An antibody at this site on a STAS/SEC14 domain-containing protein from Alteromonadales faces a mixed surface of strands and loops, where acidic and other polar side chains lie among hydrophobic ones. Covering a polar group strips away its water, a cost the binder must repay with a suitable partner.

The target sequence is: MFSIHGEWKIEVCGNVVVQWFSGTWNEEAIIAYVKEFRAKTSPLKGSPWAIVSSFEDWEFGVPAIDKHIEEHCQWFKNNGCSKDCHIYTESAAKEMQLERLIPHTDASYERQVFTNAEDASTWLASHGFLIDGLSINRIANQ

The starting antibody Fv is: VH: QVQLVQSGAEVKKPGSSVKVSCKASGGNFSFYAMHWVRQAPGQGLEWIGRIYPLFDKINYNQKFKGRATITADKSTSTAYMELSSLRSEDTAVYYCARGQRGRPFTLIYWGQGTLVTVSS VL: QIQLTQSPSSLSASVGDRVTITCSASSSIYYMYWYQQKPGKAPKAWIYYTDKLESGVPSRFSGSGSGTDYTLTISSLQPEDFATYYCQQPYDFPFTFGGGTKVEIK

Co-folded model of the target and the binder:
């Protein structure tokens, strides 16, 4: 068993979950992250909620995490997540790994890709999910 | 452009401590892991540890067995590495190094190095 | 921890030669990073994700490998390639480097 390798931070801001991911991820990391995510989002059940995820510093994940990512994405889709914002740098390589694994838009869930937090915030506001457009950057700089 | 500027060379006696600083330019200090790597004369590279302020994480190479302390000051964009109980084999050039957005674990930016000489 | 064994420790070659440096990991990993270092200077990031060249790295450099066995290849050695090359794994703590390969031009 390896140590946890990969970094995350999860902040619940009203009905929007803001999270950051960084580095190279192993199976121990994804298991611990999923546990924390589900515990923190438990109070949101019963009404629609949204996710904003920064993958700007994601490097890669070992193949062993793919099944955990797929299962987790089905979980939050089935547990009230209606809008899911993914923020990337303009690098296509990391986007291809993560977007391959995450479920497509359907009637109750919509995923959208952005290259900055302001555009993600604007899109969420147009769907009734209000969050400060600079929360990712502001929180990280505290 | 990103620059990492380290404190100057030091000469230390065995048993003492040294604290090397690394000031980062370019903003967004908390988003980046700062790594410390050393190189003894004529030898290879050795990872000491890192600090990652956004995530409140610090990781150390076990070889240093609690002798290394890595800290950061966000208000001055400066990371520090302190090595205590110095021995002659700790004579080395000490580097800070940092990744970039998208590749935080690749050591793309390096400081100029700080020579620490441990002698009687 | 994951130990990286780099081979050879040094080599001499002529301009135009093909040079291959190997790095063996004590446990299976997914990617290898490589650094170039010239005397008196800090290392430079050179190859990431096994086979991706950093910006400004000449196309005569390539990387390959998987599992425990990784290589850096210079297809046609040039005078400016004279340096020490280090492999590095970012997979598990502590991060580790290979012992280095010093490349000298005859």
């Amino acid at each position: 068993m390896f140590s946890i390798h990969g970094e995350w931070k999860i902040e619940v801001c009203g009905n929007v979950v803001v999270q950051w991911f960084s580095g190279t991820w192993n199976e121990e990391a994804i298991i611990a992250y999923v546990k924390e995510f589900r515990a923190k989002t438990s109070p949101l059940k019963g009404s629609p909620w949204a996710i904003v995820s920064s993958f700007e510093d994601w490097e890669f994940g070992v193949p062993a995490i793919d099944k955990h990512i797929e299962e987790h994405c089905q979980w939050f889709k089935n547990n009230g997540c209606s809008k899911d914002c993914h923020i990337y740098t303009e690098s296509a390589a990391k986007e291809m790994q993560l977007e391959r694994l995450i479920p497509h838009t359907d009637a109750s869930y919509e995923r959208q890709v952005f290259t900055n937090a302001e555009d993600a915030s604007t899109w969420l506001a147009s769907h009734g999910f209000l969050i400060d457009g600079l929360s990712i950057n502001r929180i990280a700089n505290q | 452009q990103v620059q990492l500027v380290q404190s100057g060379a030091e000469v230390k006696k065995p048993g003492s401590s040294v604290k090397v600083s690394c000031k980062a330019s370019g903003g967004n200090f908390s988003f980046y892991a700062m790594h410390w790597v050393r190189q003894a004369p004529g030898q290879g590279l050795e990872w000491i540890g890192r600090i990652y302020p956004l995530f409140d994480k610090i990781n150390y190479n076990q070889k240093f067995k609690g002798r290394a302390t890595i800290t950061a000051d966000k208000s001055t964009s400066t990371a520090y590495m302190e090595l205590s109980s110095l021995r002659s084999e700790d004579t080395a050039v000490y580097y800070c190094a940092r990744g970039q957005r998208g590749r935080p674990f690749t050591l793309i930016y390096w400081g100029q190095g700080t020579l620490v000489t441990v002698s009687s | 921890q994951i130990q990286l064994t780099q081979s050879p420790s040094s080599l001499s070659a002529s301009v135009g030669d093909r040079v291959t440096i190997t790095c063996s990991a004590s446990s299976s990993i997914y990617y290898m990073y490589w650094y170039q270092q010239k005397p008196g200077k800090a290392p430079k990031a050179w190859i990431y994700y096994t086979d991706k060249l950093e910006s400004g790295v000449p196309s005569r450099f390539s990387g390959s490998g998987s599992g425990t066995d990784y290589t850096l290849t210079i297809s046609s050695l040039q005078p400016e390639d004279f340096a020490t090359y280090y492999c590095q794994q970012p997979y598990d703590f502590p991060f580790t480097f290979g012992g280095g390969t010093k490349v000298e031009i005859k």

Numbering runs sequentially along each chain and follows no antibody scheme. All structures and effects described here come from computation, with nothing measured at the bench. Each design is made from, and compared with, the best one so far, called the parent.

Design 1 combines heavy-chain Y52W and F55L with light-chain Y31H. In CDR-H2, Y52 lies against target E7 and hydrogen-bonds to S22, while F55 covers target E7, W8, K9 and S22. Light-chain Y31 touches target F60. The predicted affinity trails the parent's by a wide margin. No reliable binding pose emerges, so disruption of the CDR-H2 aromatic pair is only a possible cause.

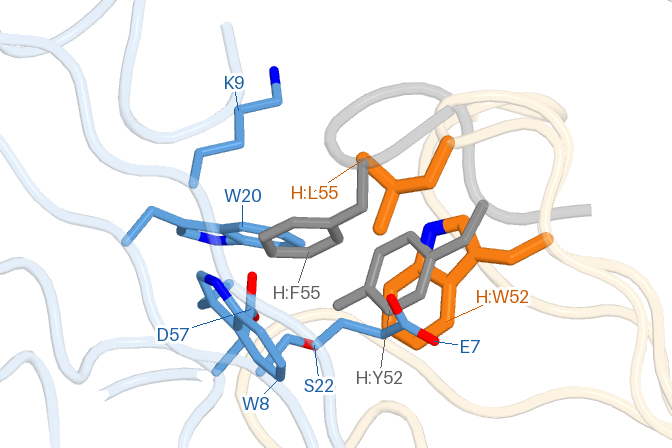
Heavy-chain Y52W and F55L are shown near target E7, K9 and S22, with old side chains gray, new ones orange and target residues blue. In every panel, a dashed line is a polar contact in that particular model; the text follows the consensus of the predictions, so the two can differ.

Design 2 makes heavy-chain L54A and P104K. L54, in CDR-H2, touches target A140, and P104, in CDR-H3, rests on target D57 and E59. Given these substitutions, the antibody is expected to bind far worse. Its placement becomes uncertain. Lysine might seem suited to two carboxylates, but proline's restraint on the loop may matter more.

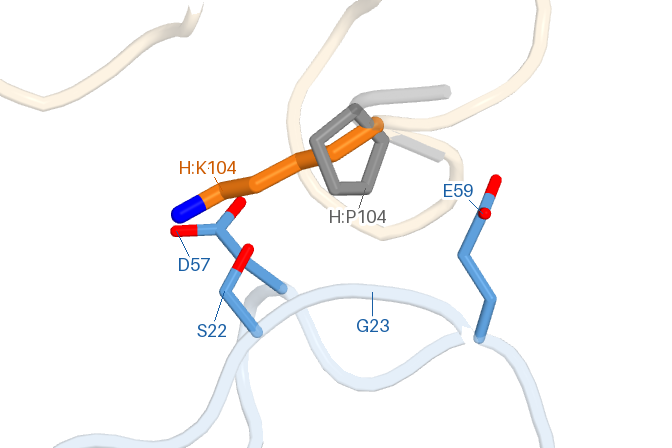
Heavy-chain P104K is overlaid on the parent's pose beside target D57 and E59.

Design 3 changes CDR-H3 with heavy-chain R101G and G102P. R101 forms salt bridges with target E56 and D57, and the G102 backbone hydrogen-bonds to both. The modelled hold is much looser, with no dependable pose. Glycine removes the charge and proline lacks a backbone NH, so either could undo this polar network.

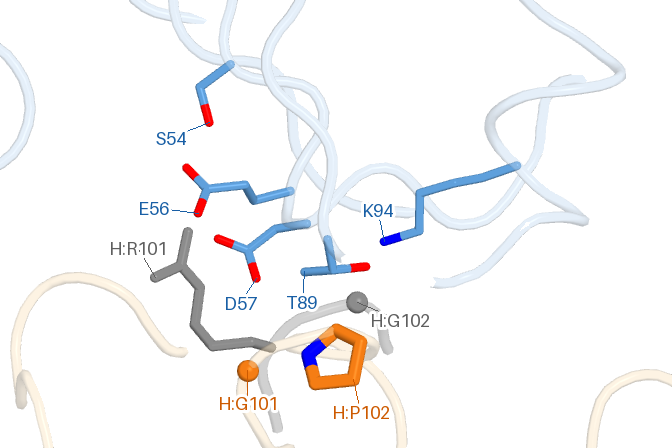
Heavy-chain R101G and G102P are overlaid on the parent's pose near target E56 and D57.

Design 4 pairs heavy-chain P104G with light-chain P90L. The first proline meets target D57 and E59; the second, in CDR-L3, hydrogen-bonds through its backbone to target H5 and T24. Predicted affinity falls far below the parent's. The complex cannot be placed reliably, perhaps because one or both prolines hold a loop in its binding shape.

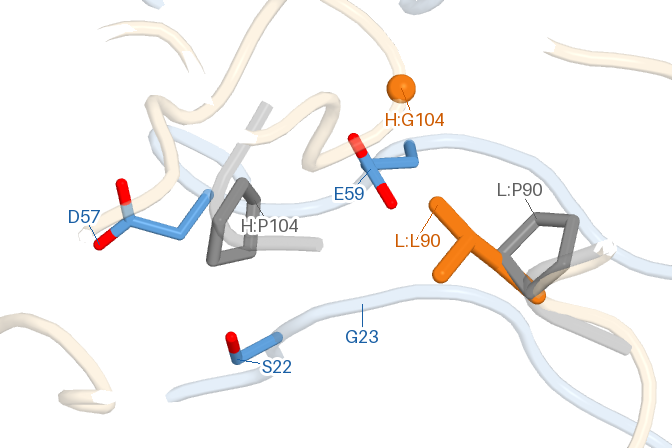
The variant with heavy-chain P104G and light-chain P90L is overlaid on the parent's pose near target D57 and E59.

Design 5 introduces heavy-chain Y52R, where tyrosine contacts target E7 and S22, and light-chain P90G, where the backbone bonds to target H5 and T24. With these, the antibody is predicted to bind much worse. No trustworthy pose shows whether arginine reaches E7, and lost ring packing or a floppier CDR-L3 could each be responsible.

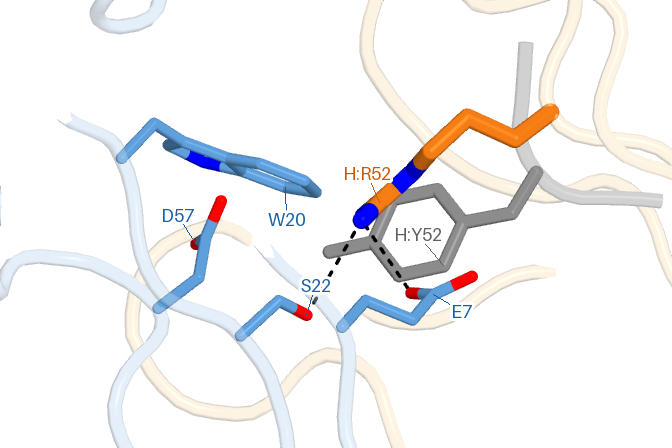
Heavy-chain Y52R is shown with target E7, W20 and S22.

Design 6 carries heavy-chain Y52N and P104G with light-chain Y30R. The old residues touch target E7 and S22, D57 and E59, and V62 and P63, respectively. The computed grip is far looser, and the pose is unresolved. Three contact patches change at once, so the cause cannot be assigned.

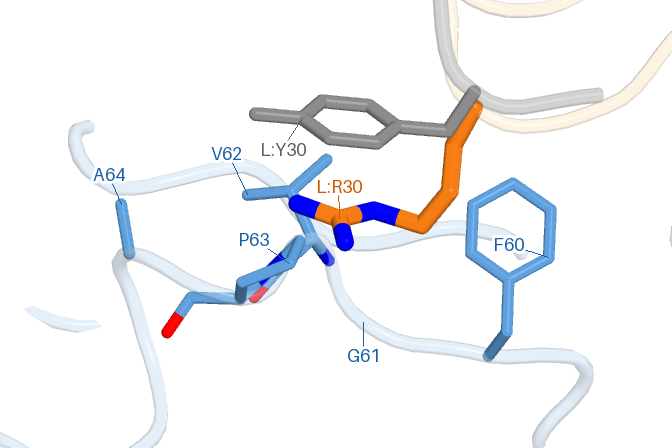
Light-chain Y30R is overlaid on the parent's pose beside target V62 and P63.

Design 7 makes only heavy-chain L54M, at the leucine touching target A140. Its predicted affinity exceeds the parent's. Methionine keeps that contact and also reaches target W20, probably because its longer, flexible side chain can settle against the indole ring. This design becomes the parent.

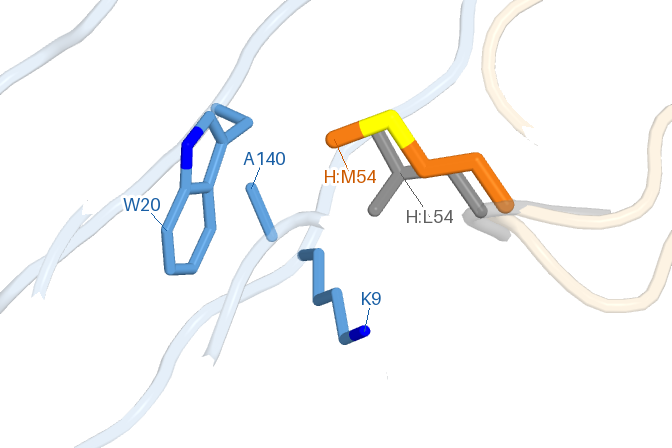
Heavy-chain L54M is shown with target K9, W20 and A140.

Design 8 joins heavy-chain K57Y to light-chain Y49H. K57 forms a salt bridge with target E7, while Y49, in CDR-L2, only grazes target E59. So altered, the antibody is expected to bind far worse. There is no reliable pose, but the lost charge pair is a reasonable suspect.

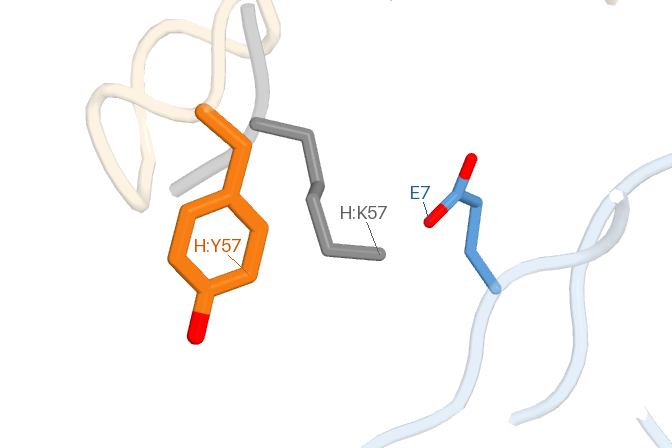
Heavy-chain K57Y is overlaid on the parent's pose next to target E7.

Design 9 makes light-chain Y31M in CDR-L1, where tyrosine leans on target F60. The predicted hold is about the same. Methionine also lies against F60, suggesting that either side chain supplies enough nonpolar surface. The parent stays unchanged.

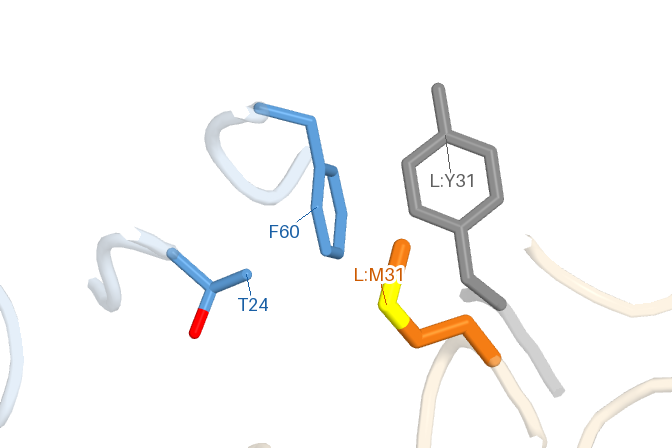
Light-chain Y31M is shown with target T24 and F60.

Design 10 combines heavy-chain F31Y and M54F with light-chain Y31M. Heavy-chain F31, in CDR-H1, touches target A140 and N141, heavy-chain M54 touches target W20 and A140, and light-chain Y31 meets target F60. The predicted affinity surpasses the parent's, and all three substitutions are carried forward.

Heavy-chain F54 now lies against target K9 and W20 and makes a backbone hydrogen bond to K9. Heavy-chain Y31 keeps target N141, light-chain M31 keeps target F60, and heavy-chain R101 gains contact with target Q142. Since light-chain Y31M was neutral alone, the heavy-chain pair probably supplies the gain, plausibly through a ring that suits both the indole and lysine's hydrocarbon stem.

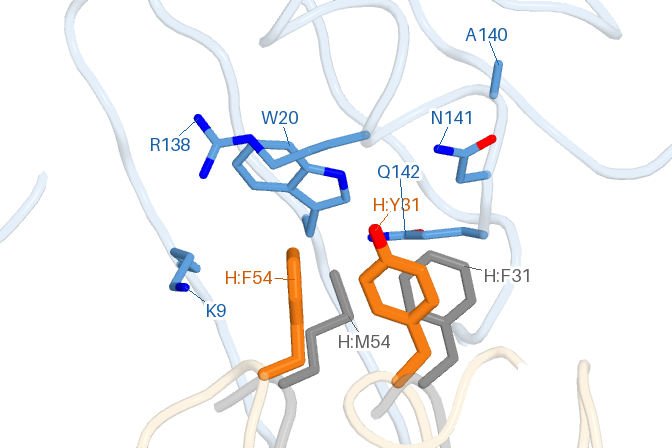
Heavy-chain M54F and F31Y are shown with target K9, W20 and N141.

Design 11 alters CDR-L3 with light-chain Y91L and F95Y. Y91 touches target N26 and V62 and bonds through its backbone to target H5, on which F95 also rests. With this pair, the antibody is predicted to bind far better, making it the new parent. Light-chain L91 contacts target T24, light-chain Y95 adds a hydrogen bond to H5, and heavy-chain F105 gains contact with target E7 and S22. Giving histidine a polar partner while keeping ring contact may help, though neither substitution is tested alone.

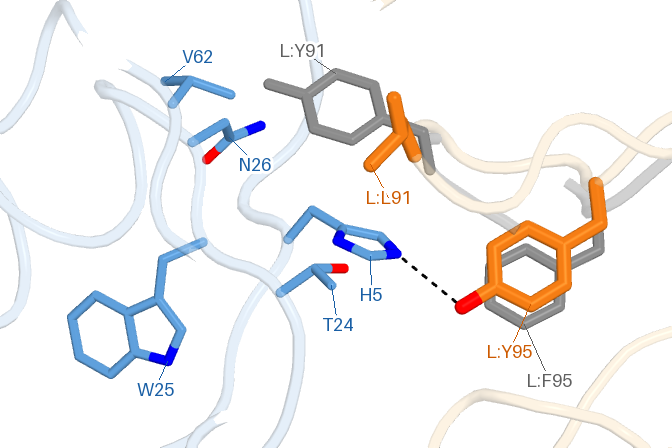
Light-chain Y91L and F95Y are shown with target H5, T24, N26 and V62.

Design 12 makes heavy-chain Y52L, G102A and P104R. Y52 contacts target E7 and S22, the G102 backbone bonds to target D57, and P104 sits on target D57 and E59. The modelled hold is much weaker, and no credible pose is found. Losing tyrosine's hydrogen bond or distorting CDR-H3 could account for this.

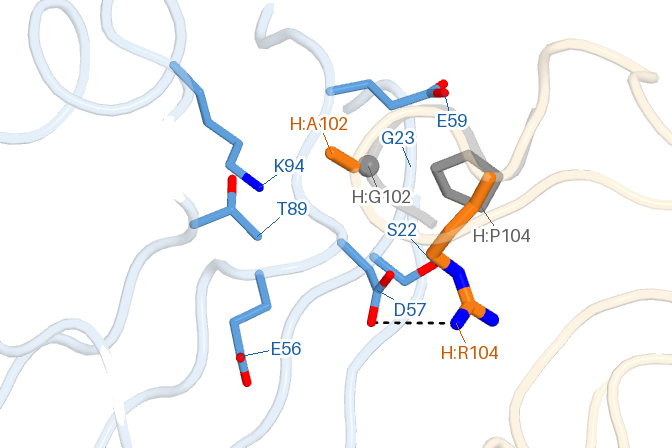
Heavy-chain P104R and G102A are shown with target E56, D57 and E59.

Design 13 pairs heavy-chain Y31N and F55D. In this parent, Y31 touches target I139 and F55 spans target E7, W8, K9 and S22. The predicted affinity trails the parent's. Heavy-chain N31 bonds to target K9 and touches W20, but heavy-chain D55 puts a negative charge near target E7, and heavy-chain Y52 and F54 lose their hydrogen bonds. Repulsion and lost packing probably outweigh the new contacts.

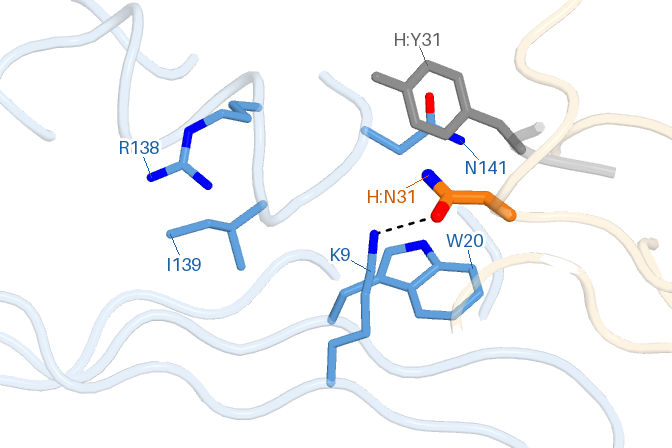
Heavy-chain Y31N is shown with target K9, W20 and I139.

Design 14 carries heavy-chain F54E and F55R with light-chain Y49K. The two phenylalanines together cover target E7 through K9, W20 and S22, and Y49 hydrogen-bonds to target E59. This antibody is expected to bind far worse. Heavy-chain E54 forms a salt bridge with target K9, heavy-chain R55 bonds to the backbone of target W8, and light-chain K49 bonds to that of target E59. Such polar contacts compete with water and seem a poor exchange for aromatic packing.

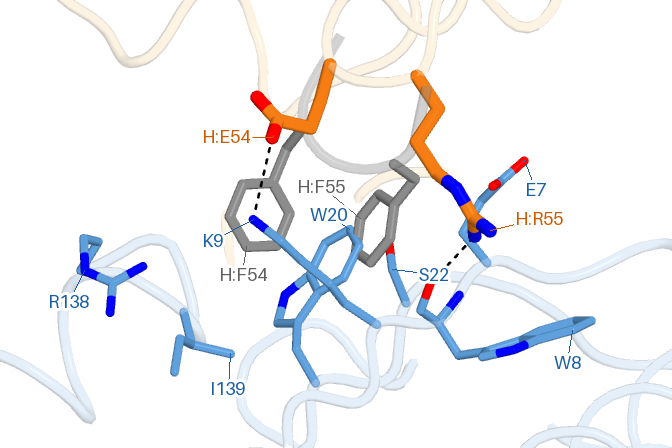
Heavy-chain F54E and F55R are shown with target E7, W8, K9 and W20.

Design 15 combines heavy-chain F105N with light-chain F93Y. F105 lies across target H5, G6, E7, S22 and G23, with a backbone bond to target E59, and F93 touches target H5. The predicted hold is tighter, and both substitutions enter the parent. Yet heavy-chain N105 merely brushes E59, light-chain Y93 keeps the same H5 contact, and packing against target F2 and D57 is lost at other positions. The contacts do not explain this gain.

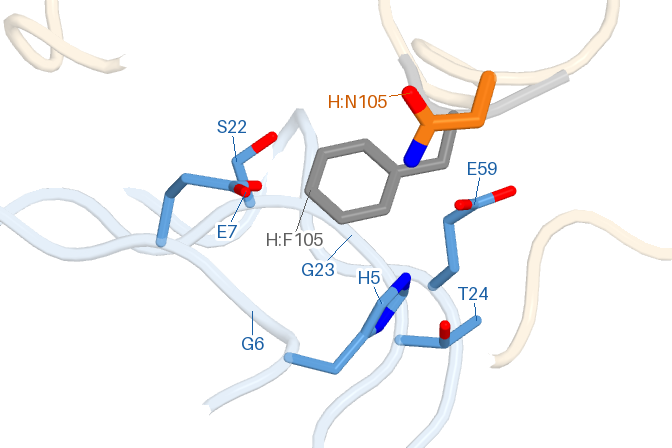
Heavy-chain F105N is shown with target H5, S22, G23 and E59.

Design 16 makes heavy-chain F54E alone, replacing the ring that rests on target K9 and W20. Its predicted affinity falls far short of the parent's. The backbone bond to K9 survives, but both packing contacts vanish, and heavy-chain K57 loses its salt bridge with target E7. Despite the nearby lysine, this position appears to need hydrophobic surface more than a complementary charge.

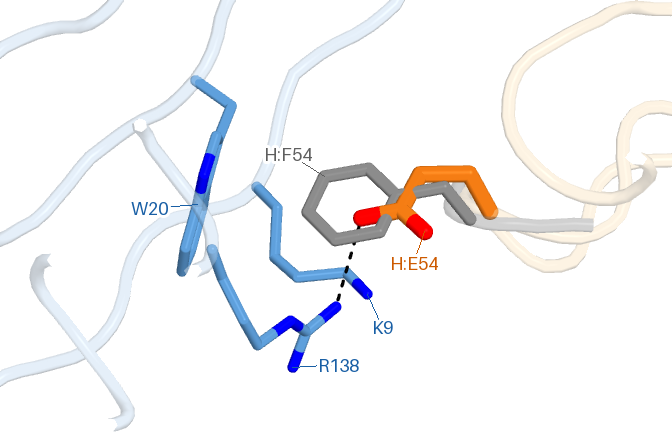
Heavy-chain F54E is shown with target K9, W20 and R138.

Design 17 makes heavy-chain F55W and R103N. F55 covers target E7, W8, K9, W20 and S22, whereas R103 scarcely reaches target E59. Given both, the antibody is predicted to bind much worse. Tryptophan keeps the old contacts and adds target F21, asparagine still only skims E59, and among other shifts light-chain Y49 loses its bond to E59. The contacts offer no clear explanation; the larger ring may strain the fit, or removing a positive charge near an acidic loop may be costly.

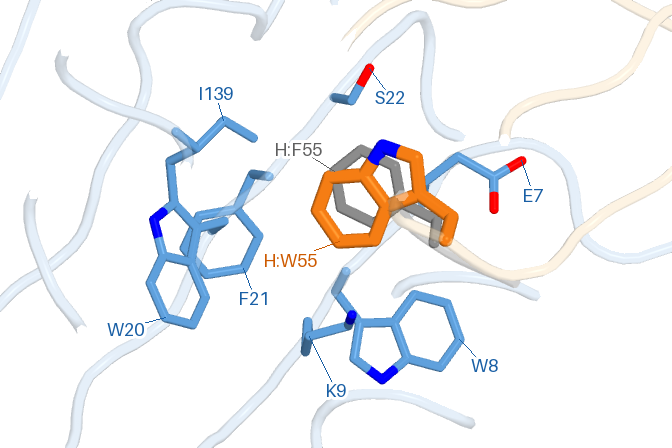
Heavy-chain F55W is shown with target E7, K9, W20, F21 and S22.

The best overall is design 15, predicted to bind far better than the starting antibody. It carries heavy-chain F31Y, L54F and F105N, and light-chain Y31M, Y91L, F93Y and F95Y.

Its sequence is: VH: QVQLVQSGAEVKKPGSSVKVSCKASGGNFSYYAMHWVRQAPGQGLEWIGRIYPFFDKINYNQKFKGRATITADKSTSTAYMELSSLRSEDTAVYYCARGQRGRPNTLIYWGQGTLVTVSS VL: QIQLTQSPSSLSASVGDRVTITCSASSSIYMMYWYQQKPGKAPKAWIYYTDKLESGVPSRFSGSGSGTDYTLTISSLQPEDFATYYCQQPLDYPYTFGGGTKVEIK

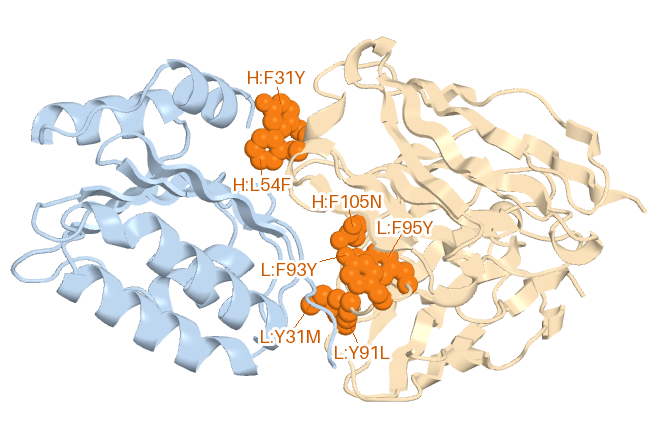
The final complex is shown with the target pale blue, the binder pale orange and side chains that differ from the start as orange spheres.

The predictions favor an aromatic CDR-H2 over the target strands bearing E7, K9, W20 and S22, with tyrosine at heavy-chain 52 and phenylalanine at 54 and 55. They favor keeping positive charge where it already has a partner, with heavy-chain R50 and K57 at target E7 and heavy-chain R101 at target D57. In the light chain, the preferred arrangement sets Y93 and a hydrogen-bonding Y95 against target H5, L91 against target T24, and Y30 over target F60, V62 and P63, with either methionine or tyrosine serving at position 31. Heavy-chain 105 does not appear to need a ring.

The clearest thing to avoid is glutamate at heavy-chain 54. The predictions also disfavor every design that replaces heavy-chain Y52 or F55, or the likely loop-shaping residues heavy-chain G102, heavy-chain P104 and light-chain P90. Those substitutions always come with others, so their individual costs are uncertain, but the cautious choice is to preserve these rings and backbone shapes.